# A minibinder against the transcription factor GreA

The target is GreA, a bacterial transcription elongation factor. The binding site is built mostly from loops: a largely nonpolar patch around a leucine, a proline and a valine, a neighbouring turn that carries an arginine, and an acidic stretch near the start of the chain.

Target sequence: MAEAITREGLAQLKAELEELEGPARRELAKRILAARELGDLSENAEYHAAKEDQAHLETKIARLTERLRSAEVVEPDATAGVVTFGATVDVLDVESGRTTTYTIVGPTEADLKTGKLSAESPVAQAIMGAAPGDEVKVSTPRGDRALRVEKLG

Starting binder: SFLSPEEREAYRRRLAELYRLFRKYEAEVRRKLQREGFSDEDIEQFIDALEELFLPDPPPALAFMRAVLAQ

This is the structural model for those sequences.
Amino acid sequence: MAEAITREGLAQLKAELEELEGPARRELAKRILAARELGDLSENAEYHAAKEDQAHLETKIARLTERLRSAEVVEPDATAGVVTFGATVDVLDVESGRTTTYTIVGPTEADLKTGKLSAESPVAQAIMGAAPGDEVKVSTPRGDRALRVEKLG
Amino acid sequence: SFLSPEEREAYRRRLAELYRLFRKYEAEVRRKLQREGFSDEDIEQFIDALEELFLPDPPPALAFMRAVLAQ
């Protein structure tokens, strides 16, 4: 049941949880107390909005807490000479000629805007274990595409 | 370190399901665009673009396809 995460991803998860469990929770408690001083709670829109935000906050805390409990840090093996979890890699799409730089991360860390490629994606699974210069085929829903690992870096 | 045999199998099963969903939505998107009068060439170009979005990041690509079908 462990889910792979990078060391950076784990640190970010812990920091987010600390922010939510401390400052965010305290600020929301202040909002609820202030709203209660305004009178009839059943018709107090600010009180009900703050309680709804509190429920969302606690749901997020529970979700992140479970993610933290199930996470397992997987360190990149810089000596492997092949694409591994945590590696940064330049990938050429042979047909289009486009090269994209990816860092292979856990599924919960994926963010293509910053080049973070989920280890469970079709692209990551196709290039895993490949060496620089290797050409691999990614199985696509409509056929195969050729990718080439250009650089491990 | 390396993924366990159980983790590799779970990834394989999840990937197969993601591919199955893409094929299902692709068929529906194709039928919708044909009904709306798009040329076969335009439809194929659109499907190719969906595939390019899917391969590095399946979940948001699948969500986009669902949104297209809801229009």

All structures and binding effects here are computed, not measured, and may be mistaken.

The binder has three helices and meets GreA mainly through the first two. Each round makes a few swaps in the best binder so far, called the template, and is compared with it. Swapped residues always belong to the binder.

## Helix 2 and the start of helix 3

Round 1. What happens when helix 2 takes glutamate 44 to serine, isoleucine 47 to methionine and leucine 55 to alanine?

Result: The variant underperforms badly in silico and cannot be placed reliably. In the template, Glu44 forms a salt bridge with target Arg142, Ile47 rests against that arginine, and Leu55 lies on target Pro122, Val138 and Thr140. Disturbing both areas at once may be too much.

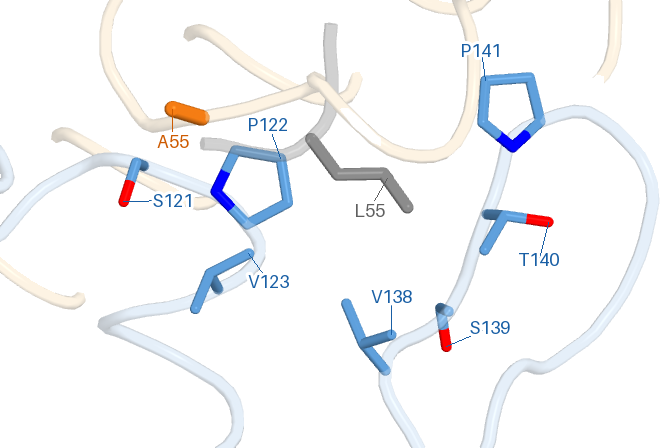
Leucine 55 to alanine, laid onto the template's pose near target Pro122, Val138 and Thr140, with the old side chain gray, the new one orange and target residues blue. In every panel, a dashed line is a polar contact in that particular model; the text goes by what most predictions agree on, which may be fewer bonds.

Round 2. How about glutamate 52 to serine in helix 2, with proline 58 to arginine in helix 3?

Result: The calculation strongly disfavors the pair and finds no dependable pose. Glu52 had paired with target Arg98, and Pro58 had touched target Pro122. Losing either the charge or the rigid ring could matter.

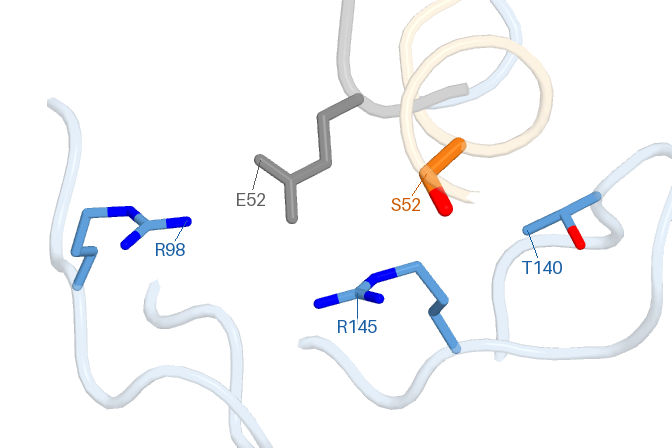
Glutamate 52 to serine, laid onto the template's pose near target Arg98 and Arg145.

Round 3. What follows from aspartate 57 to glutamate, in the loop before helix 3, and proline 58 to lysine?

Result: A large destabilization is predicted, again without a trustworthy pose. Asp57 had leaned on target Leu112, and Pro58 on target Pro122. Both replacements of Pro58 fare poorly, hinting that it shapes this corner, though neither comes alone.

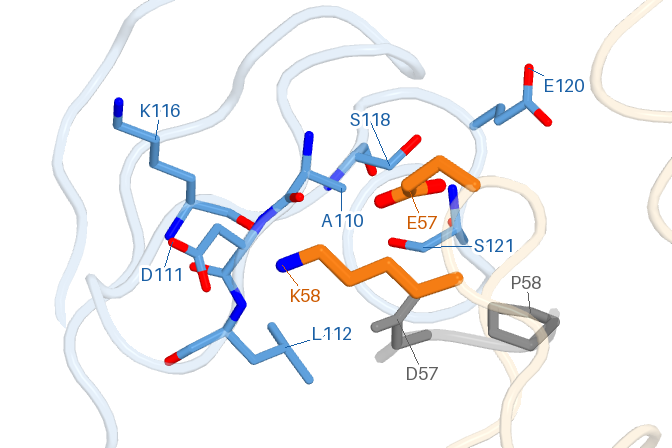
Aspartate 57 to glutamate and proline 58 to lysine, laid onto the template's pose near target Leu112 and Ser121.

Round 4. Suppose helix 1 takes arginine 23 to tyrosine, and helix 2 glutamate 51 to asparagine?

Result: This design underperforms in silico, and its placement is uncertain. Arg23 had touched target Pro141, while Glu51 had hydrogen-bonded to target Thr140 and the backbone of Arg142. Without a clear pose, the cause stays open.

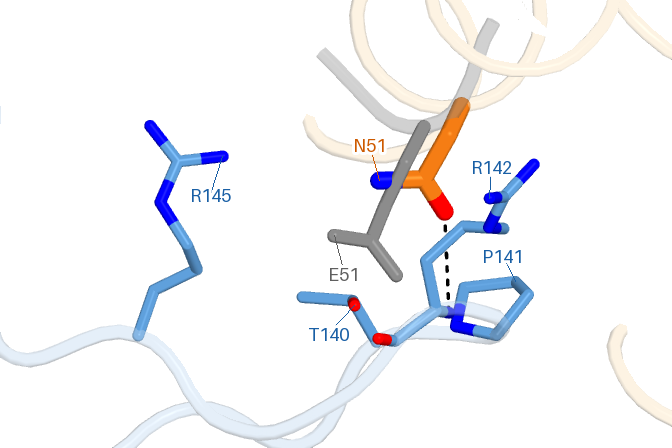
Glutamate 51 to asparagine, beside target Thr140, Pro141 and Arg142.

Round 5. What do glutamate 44 to aspartate, glutamate 51 to aspartate and proline 56 to leucine do in helix 2?

Result: They are predicted to stabilize the complex, and all three enter the template. Pro56 reached target Leu112 and Val123; Leu56 also reaches Tyr102 and Leu117. The shortened acids lose their bonds to the target's Thr140 to Arg142 turn in this model. Fuller coverage of the nonpolar patch is therefore the likeliest benefit, though the leucine is not tested alone.

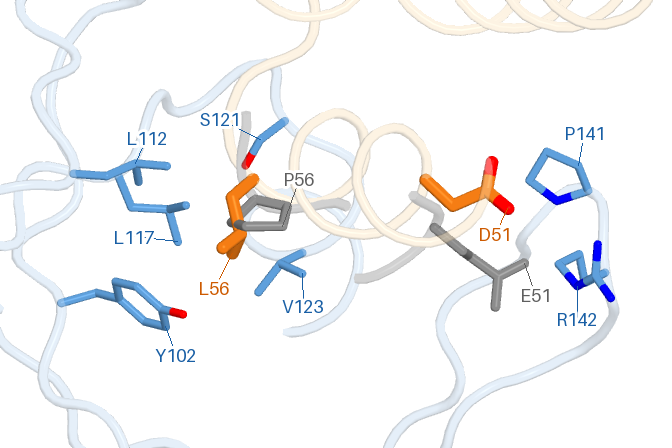
Proline 56 to leucine and glutamate 51 to aspartate, with target Tyr102, Leu112, Leu117, Val123 and Arg142.

## Helix 1 and the residues around the nonpolar patch

Round 6. How does the new template take leucine 15 to methionine in helix 1, with glutamate 52 to histidine?

Result: The calculation has no real preference, so the template stays. Met15 keeps leucine's contact with target Pro122 but loses Gln125. Glu52, now paired with target Arg145, gives way to a histidine that only grazes it. That salt bridge appears dispensable.

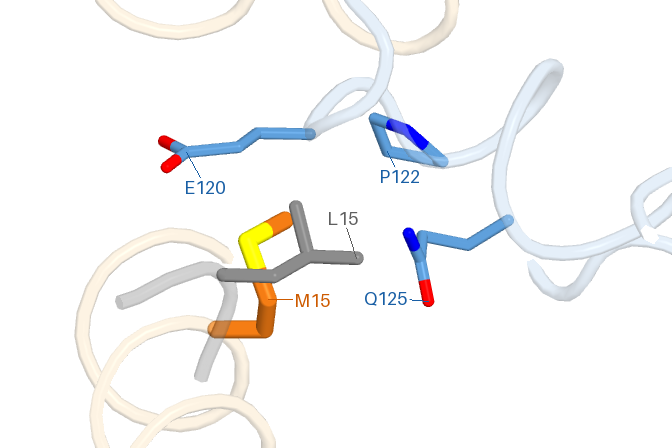
Leucine 15 to methionine, near target Glu120, Pro122 and Gln125.

Round 7. What about phenylalanine 22 to tyrosine and glutamate 26 to lysine in helix 1, plus aspartate 57 to glutamate?

Result: In silico, the trio falls far behind. Tyr22 largely loses phenylalanine's contact with target Pro141, while Lys26 settles against that proline and Glu57 moves closer to target Leu112. Weaker ring packing and a positive charge near target Arg142 are both plausible costs.

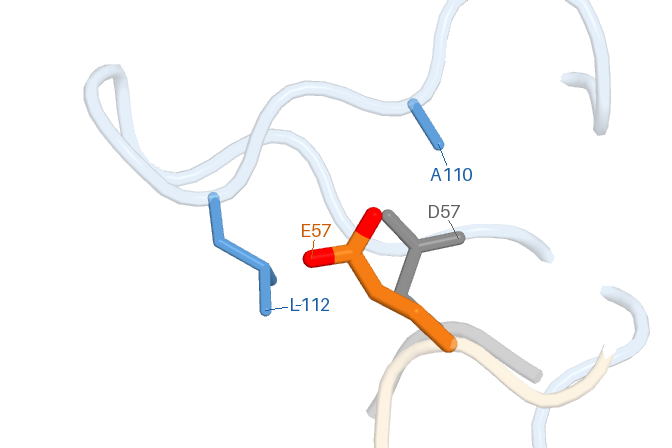
Aspartate 57 to glutamate, beside target Ala110 and Leu112.

Round 8. Where do arginine 8 to proline in helix 1, leucine 56 to glutamate and aspartate 57 to tyrosine lead?

Result: The complex is predicted to be much less stable, and the binder shifts. Glu56 hydrogen-bonds to target Tyr102 but abandons Leu112, Leu117 and Val123. Tyr57 gains contact with target Asp111, Leu112 and Leu117, while Pro8 loses arginine's faint touch on target Met128. A charge probably suits the nonpolar patch poorly, and proline may also distort helix 1.

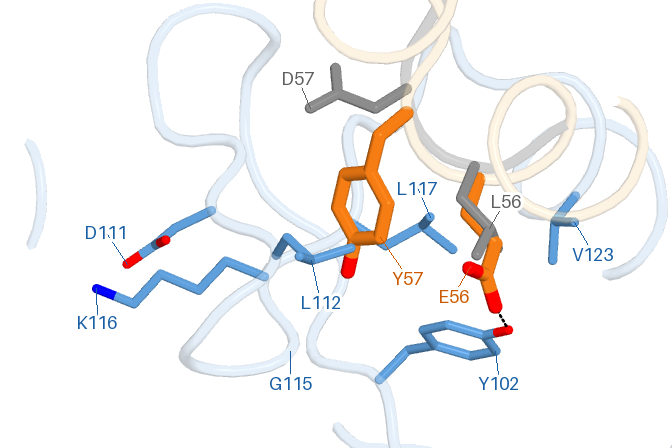
Leucine 56 to glutamate and aspartate 57 to tyrosine, with target Tyr102, Leu112, Leu117 and Val123.

Round 9. And if helix 2 takes isoleucine 47 to leucine and leucine 55 to alanine?

Result: The pair outperforms the template in silico and is carried forward. Leu47 lies against target Arg142, which isoleucine no longer reached, and binder Phe22, Glu26 and Asp44 also engage that arginine. Ala55 gives up contact with target Pro122 and Thr140 but keeps the backbone hydrogen bond to Val123. The helix may be seating better, and evidently Ala55, also present in round 1, can be accommodated.

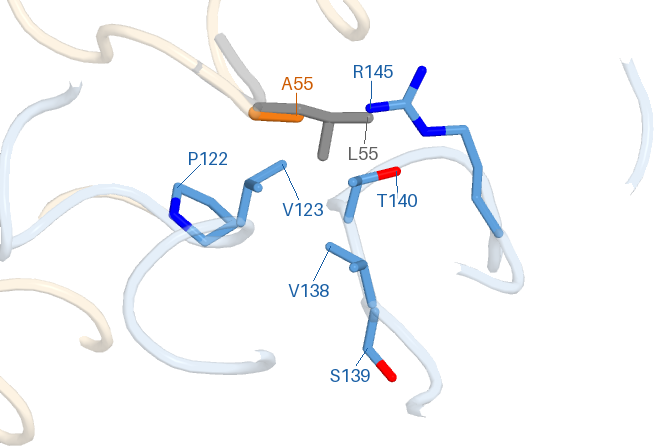
Leucine 55 to alanine, near target Pro122, Val123 and Thr140.

Round 10. What comes of alanine 16 to glutamate and leucine 18 to methionine in helix 1, with aspartate 57 to asparagine?

Result: Predicted stability hardly moves, and none is kept. Position 16 stays clear of GreA. Met18 firms up a light contact with target Glu120, while Asn57 loosens the one with target Leu112, so small effects may cancel.

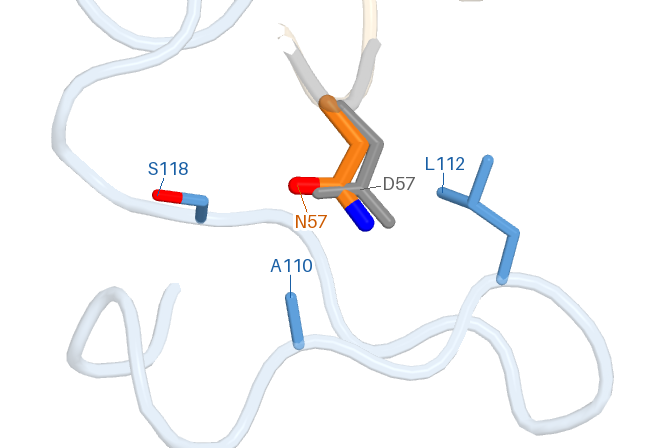
Aspartate 57 to asparagine, near target Ala110, Leu112 and Ser118.

Round 11. How do leucine 3 to serine, in the binder's opening loop, and alanine 55 to valine fare?

Result: They perform about as well as the template in silico, and it stays. The pose shifts, and Ser3 loses leucine's contact with target Phe85. Val55 keeps the backbone bond and adds packing against target Pro122, Val123, Val138 and Thr140, possibly offsetting that loss.

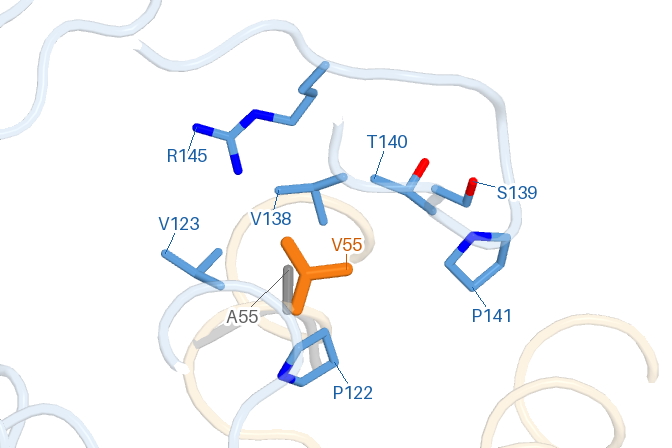
Alanine 55 to valine, among target Pro122, Val123, Val138 and Thr140.

## The Arg142 turn and the chain starts

Round 12. What is the effect of glutamate 26 to threonine with aspartate 51 to proline?

Result: The calculation disfavors this heavily. Thr26 loses the salt bridge to target Arg142. Asp51, which in this template hydrogen-bonds to target Thr140 and the Arg142 backbone, becomes a ring that merely rests on Pro141 and Arg142. Proline cannot make those bonds and may also bend helix 2.

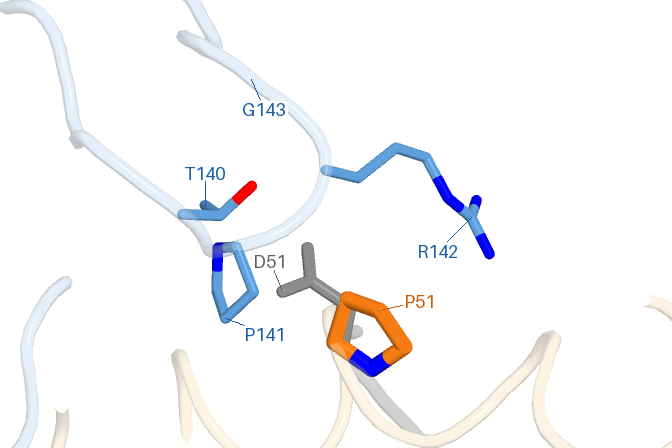
Aspartate 51 to proline, against target Thr140, Pro141 and Arg142.

Round 13. What about glutamate 6 to alanine in helix 1, with aspartate 51 to arginine?

Result: Severe destabilization is predicted. Glu6 had only brushed target Met1. Arg51, however, forfeits aspartate's hydrogen bonds and brings positive charge beside target Arg142, from which binder Phe22, Glu26 and Leu47 lose their packing. Repulsion and bulk at 51 are the likely causes.

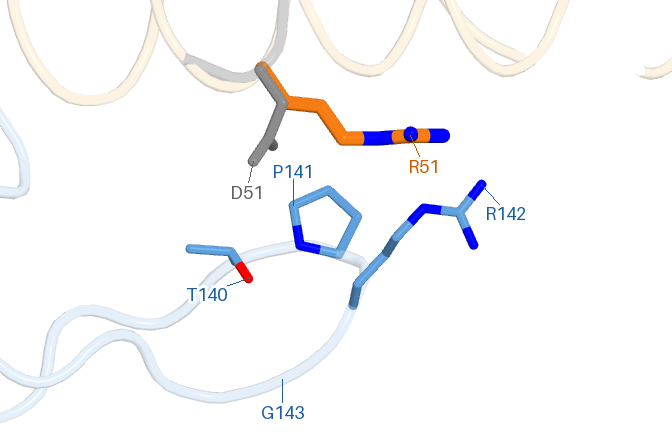
Aspartate 51 to arginine, beside target Pro141 and Arg142.

Round 14. How does helix 1 respond to glutamate 7 to glutamine and leucine 18 to methionine?

Result: The calculation favors this variant, which becomes the template. Glu7 sat near the like charge of target Glu72; neutral Gln7 hydrogen-bonds to the backbone of target Ala2. Target Glu3 gains a hydrogen bond from binder Tyr11 and a salt bridge from Arg14, and Met18 rests on target Glu120. Since Met18 brought no net gain in round 10, relief of repulsion is the more likely explanation.

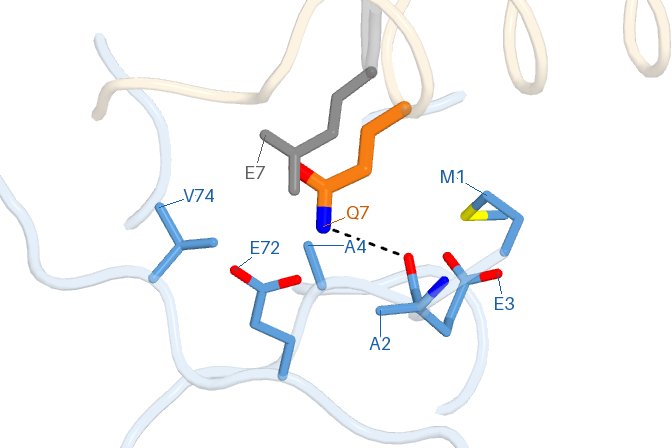
Glutamate 7 to glutamine, near target Ala2, Glu3 and Glu72.

Round 15. What happens with glutamate 26 to threonine and, in helix 2, aspartate 48 to asparagine?

Result: The two designs are level in silico, and the template stands. Both acids had formed salt bridges with target Arg142; Thr26 now scarcely reaches it, while Asn48 keeps a hydrogen bond. Binder Asp44 and Asp51 may suffice. This also points to proline as the problem in round 12.

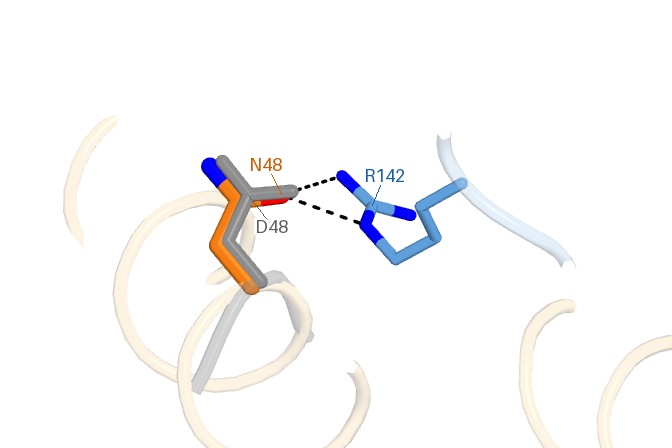
Aspartate 48 to asparagine, beside target Arg142.

Round 16. What do serine 1 to tryptophan, phenylalanine 2 to tyrosine and, in helix 2, phenylalanine 54 to lysine bring?

Result: The variant underperforms by a wide margin in silico. Trp1 trades serine's backbone bond to target Glu75 for contact with Thr84, and Tyr2 settles on target Pro76 and Asp77. Phe54 had spanned target Pro122 and Pro141, which lysine hardly reaches, and binder Phe22 loses its packing too. Losing this aromatic bridge is a plausible cause, though it is not isolated.

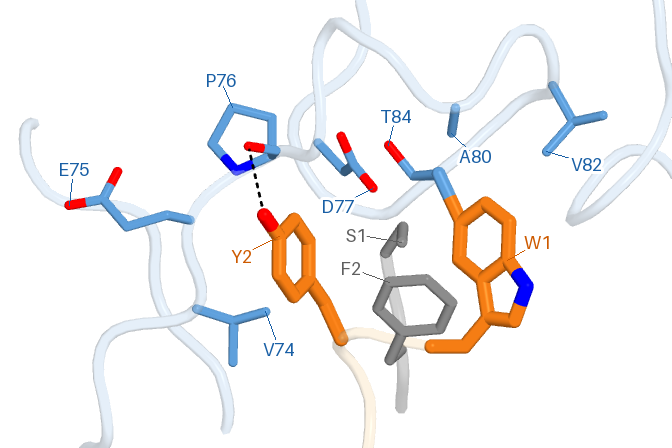
Serine 1 to tryptophan and phenylalanine 2 to tyrosine near target Glu75, Pro76, Asp77 and Thr84, with the old binder laid onto the new pose.

Round 17. How does helix 2 handle glutamate 41 to arginine, leucine 47 to isoleucine and aspartate 51 to asparagine?

Result: No clear change in stability is predicted, so the template remains. Position 41 stays away from GreA, Ile47 still touches target Arg142, and Asn51 reproduces aspartate's hydrogen bonds. Those bonds seem to matter more than the charge, and Asn51 alone may not explain round 4.

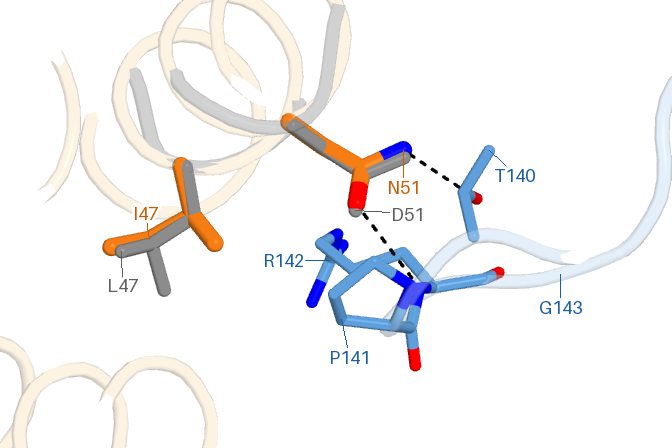
Aspartate 51 to asparagine and leucine 47 to isoleucine, with target Thr140 and Arg142.

Round 18. What follows from tyrosine 19 to serine in helix 1, with glutamate 52 to tyrosine?

Result: The calculation disfavors the pair. Tyr19 had covered target Pro122 and Ser139 through Pro141, hydrogen-bonding to the Ser139 backbone; serine only skims Pro141. Tyr52 gains contact with target Arg145 and Leu147, but the pose shifts and the binder's opening loop loses its hold. The lost ring at 19 probably outweighs the new one.

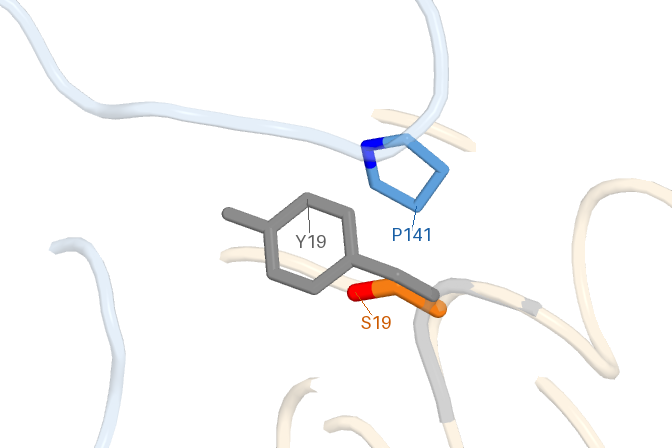
Tyrosine 19 to serine near target Pro141, with the old binder laid onto the new pose.

Round 19. What about arginine 30 to tyrosine in helix 1, with aspartate 44 to phenylalanine?

Result: The variant neither outperforms nor underperforms in silico, and is not kept. Tyr30 removes a positive charge near target Arg142, while Phe44 gives up a salt bridge to it. The effects may cancel, or both may be small.

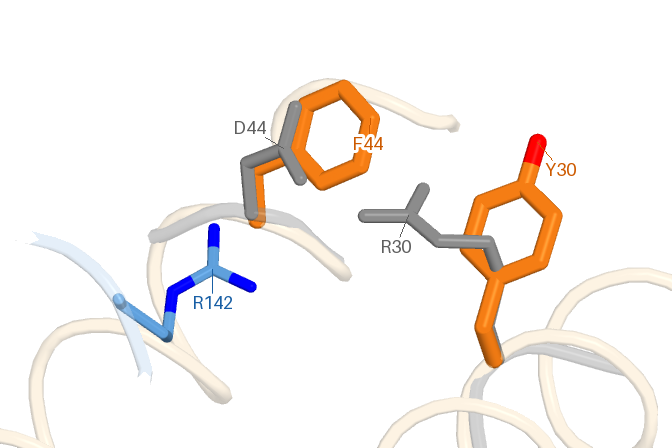
Aspartate 44 to phenylalanine and arginine 30 to tyrosine, around target Arg142.

## The whole interface

The best design is the template from round 14, carrying Gln7, Met18, Asp44, Leu47, Asp51, Ala55 and Leu56. It far outperforms the starting binder in silico, with a confidently predicted interface.

Final binder: SFLSPEQREAYRRRLAEMYRLFRKYEAEVRRKLQREGFSDEDIDQFLDALDELFALDPPPALAFMRAVLAQ

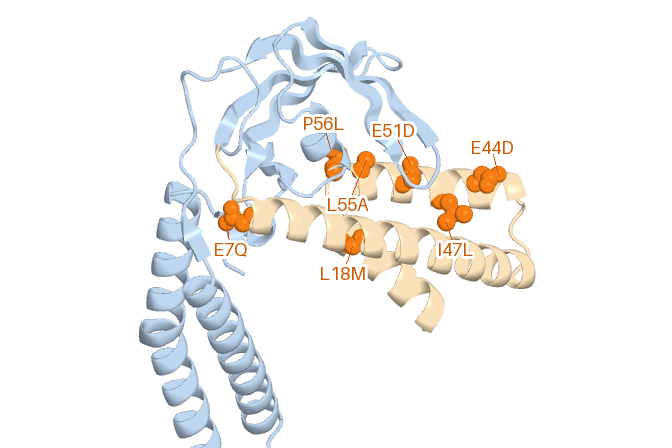
The final complex, with GreA pale blue, the binder pale orange and side chains that differ from the start as orange spheres.

So what does GreA want? Swaps always came in groups, so each preference is an inference. The predictions favor a nonpolar core: leucine at binder position 56 against target Tyr102, Leu112, Leu117 and Val123, and aromatic rings at 19, 22 and 54 around target Pro122 and Pro141. Position 55 supplies a backbone bond to target Val123 and accepts alanine or valine.

At the target's Arg142 turn, they favor a short hydrogen-bonding residue at binder position 51, aspartate or asparagine, and leucine or isoleucine at 47. Acids at 26, 44 and 48 complement the arginine, but none appears individually essential. Near target Glu72, neutral glutamine at 7 is preferred to an acid.

The calculations argue against arginine or proline at 51, charge at 54 or 56, a small residue at 19, glutamate at 57, and replacing Pro58 with a basic residue.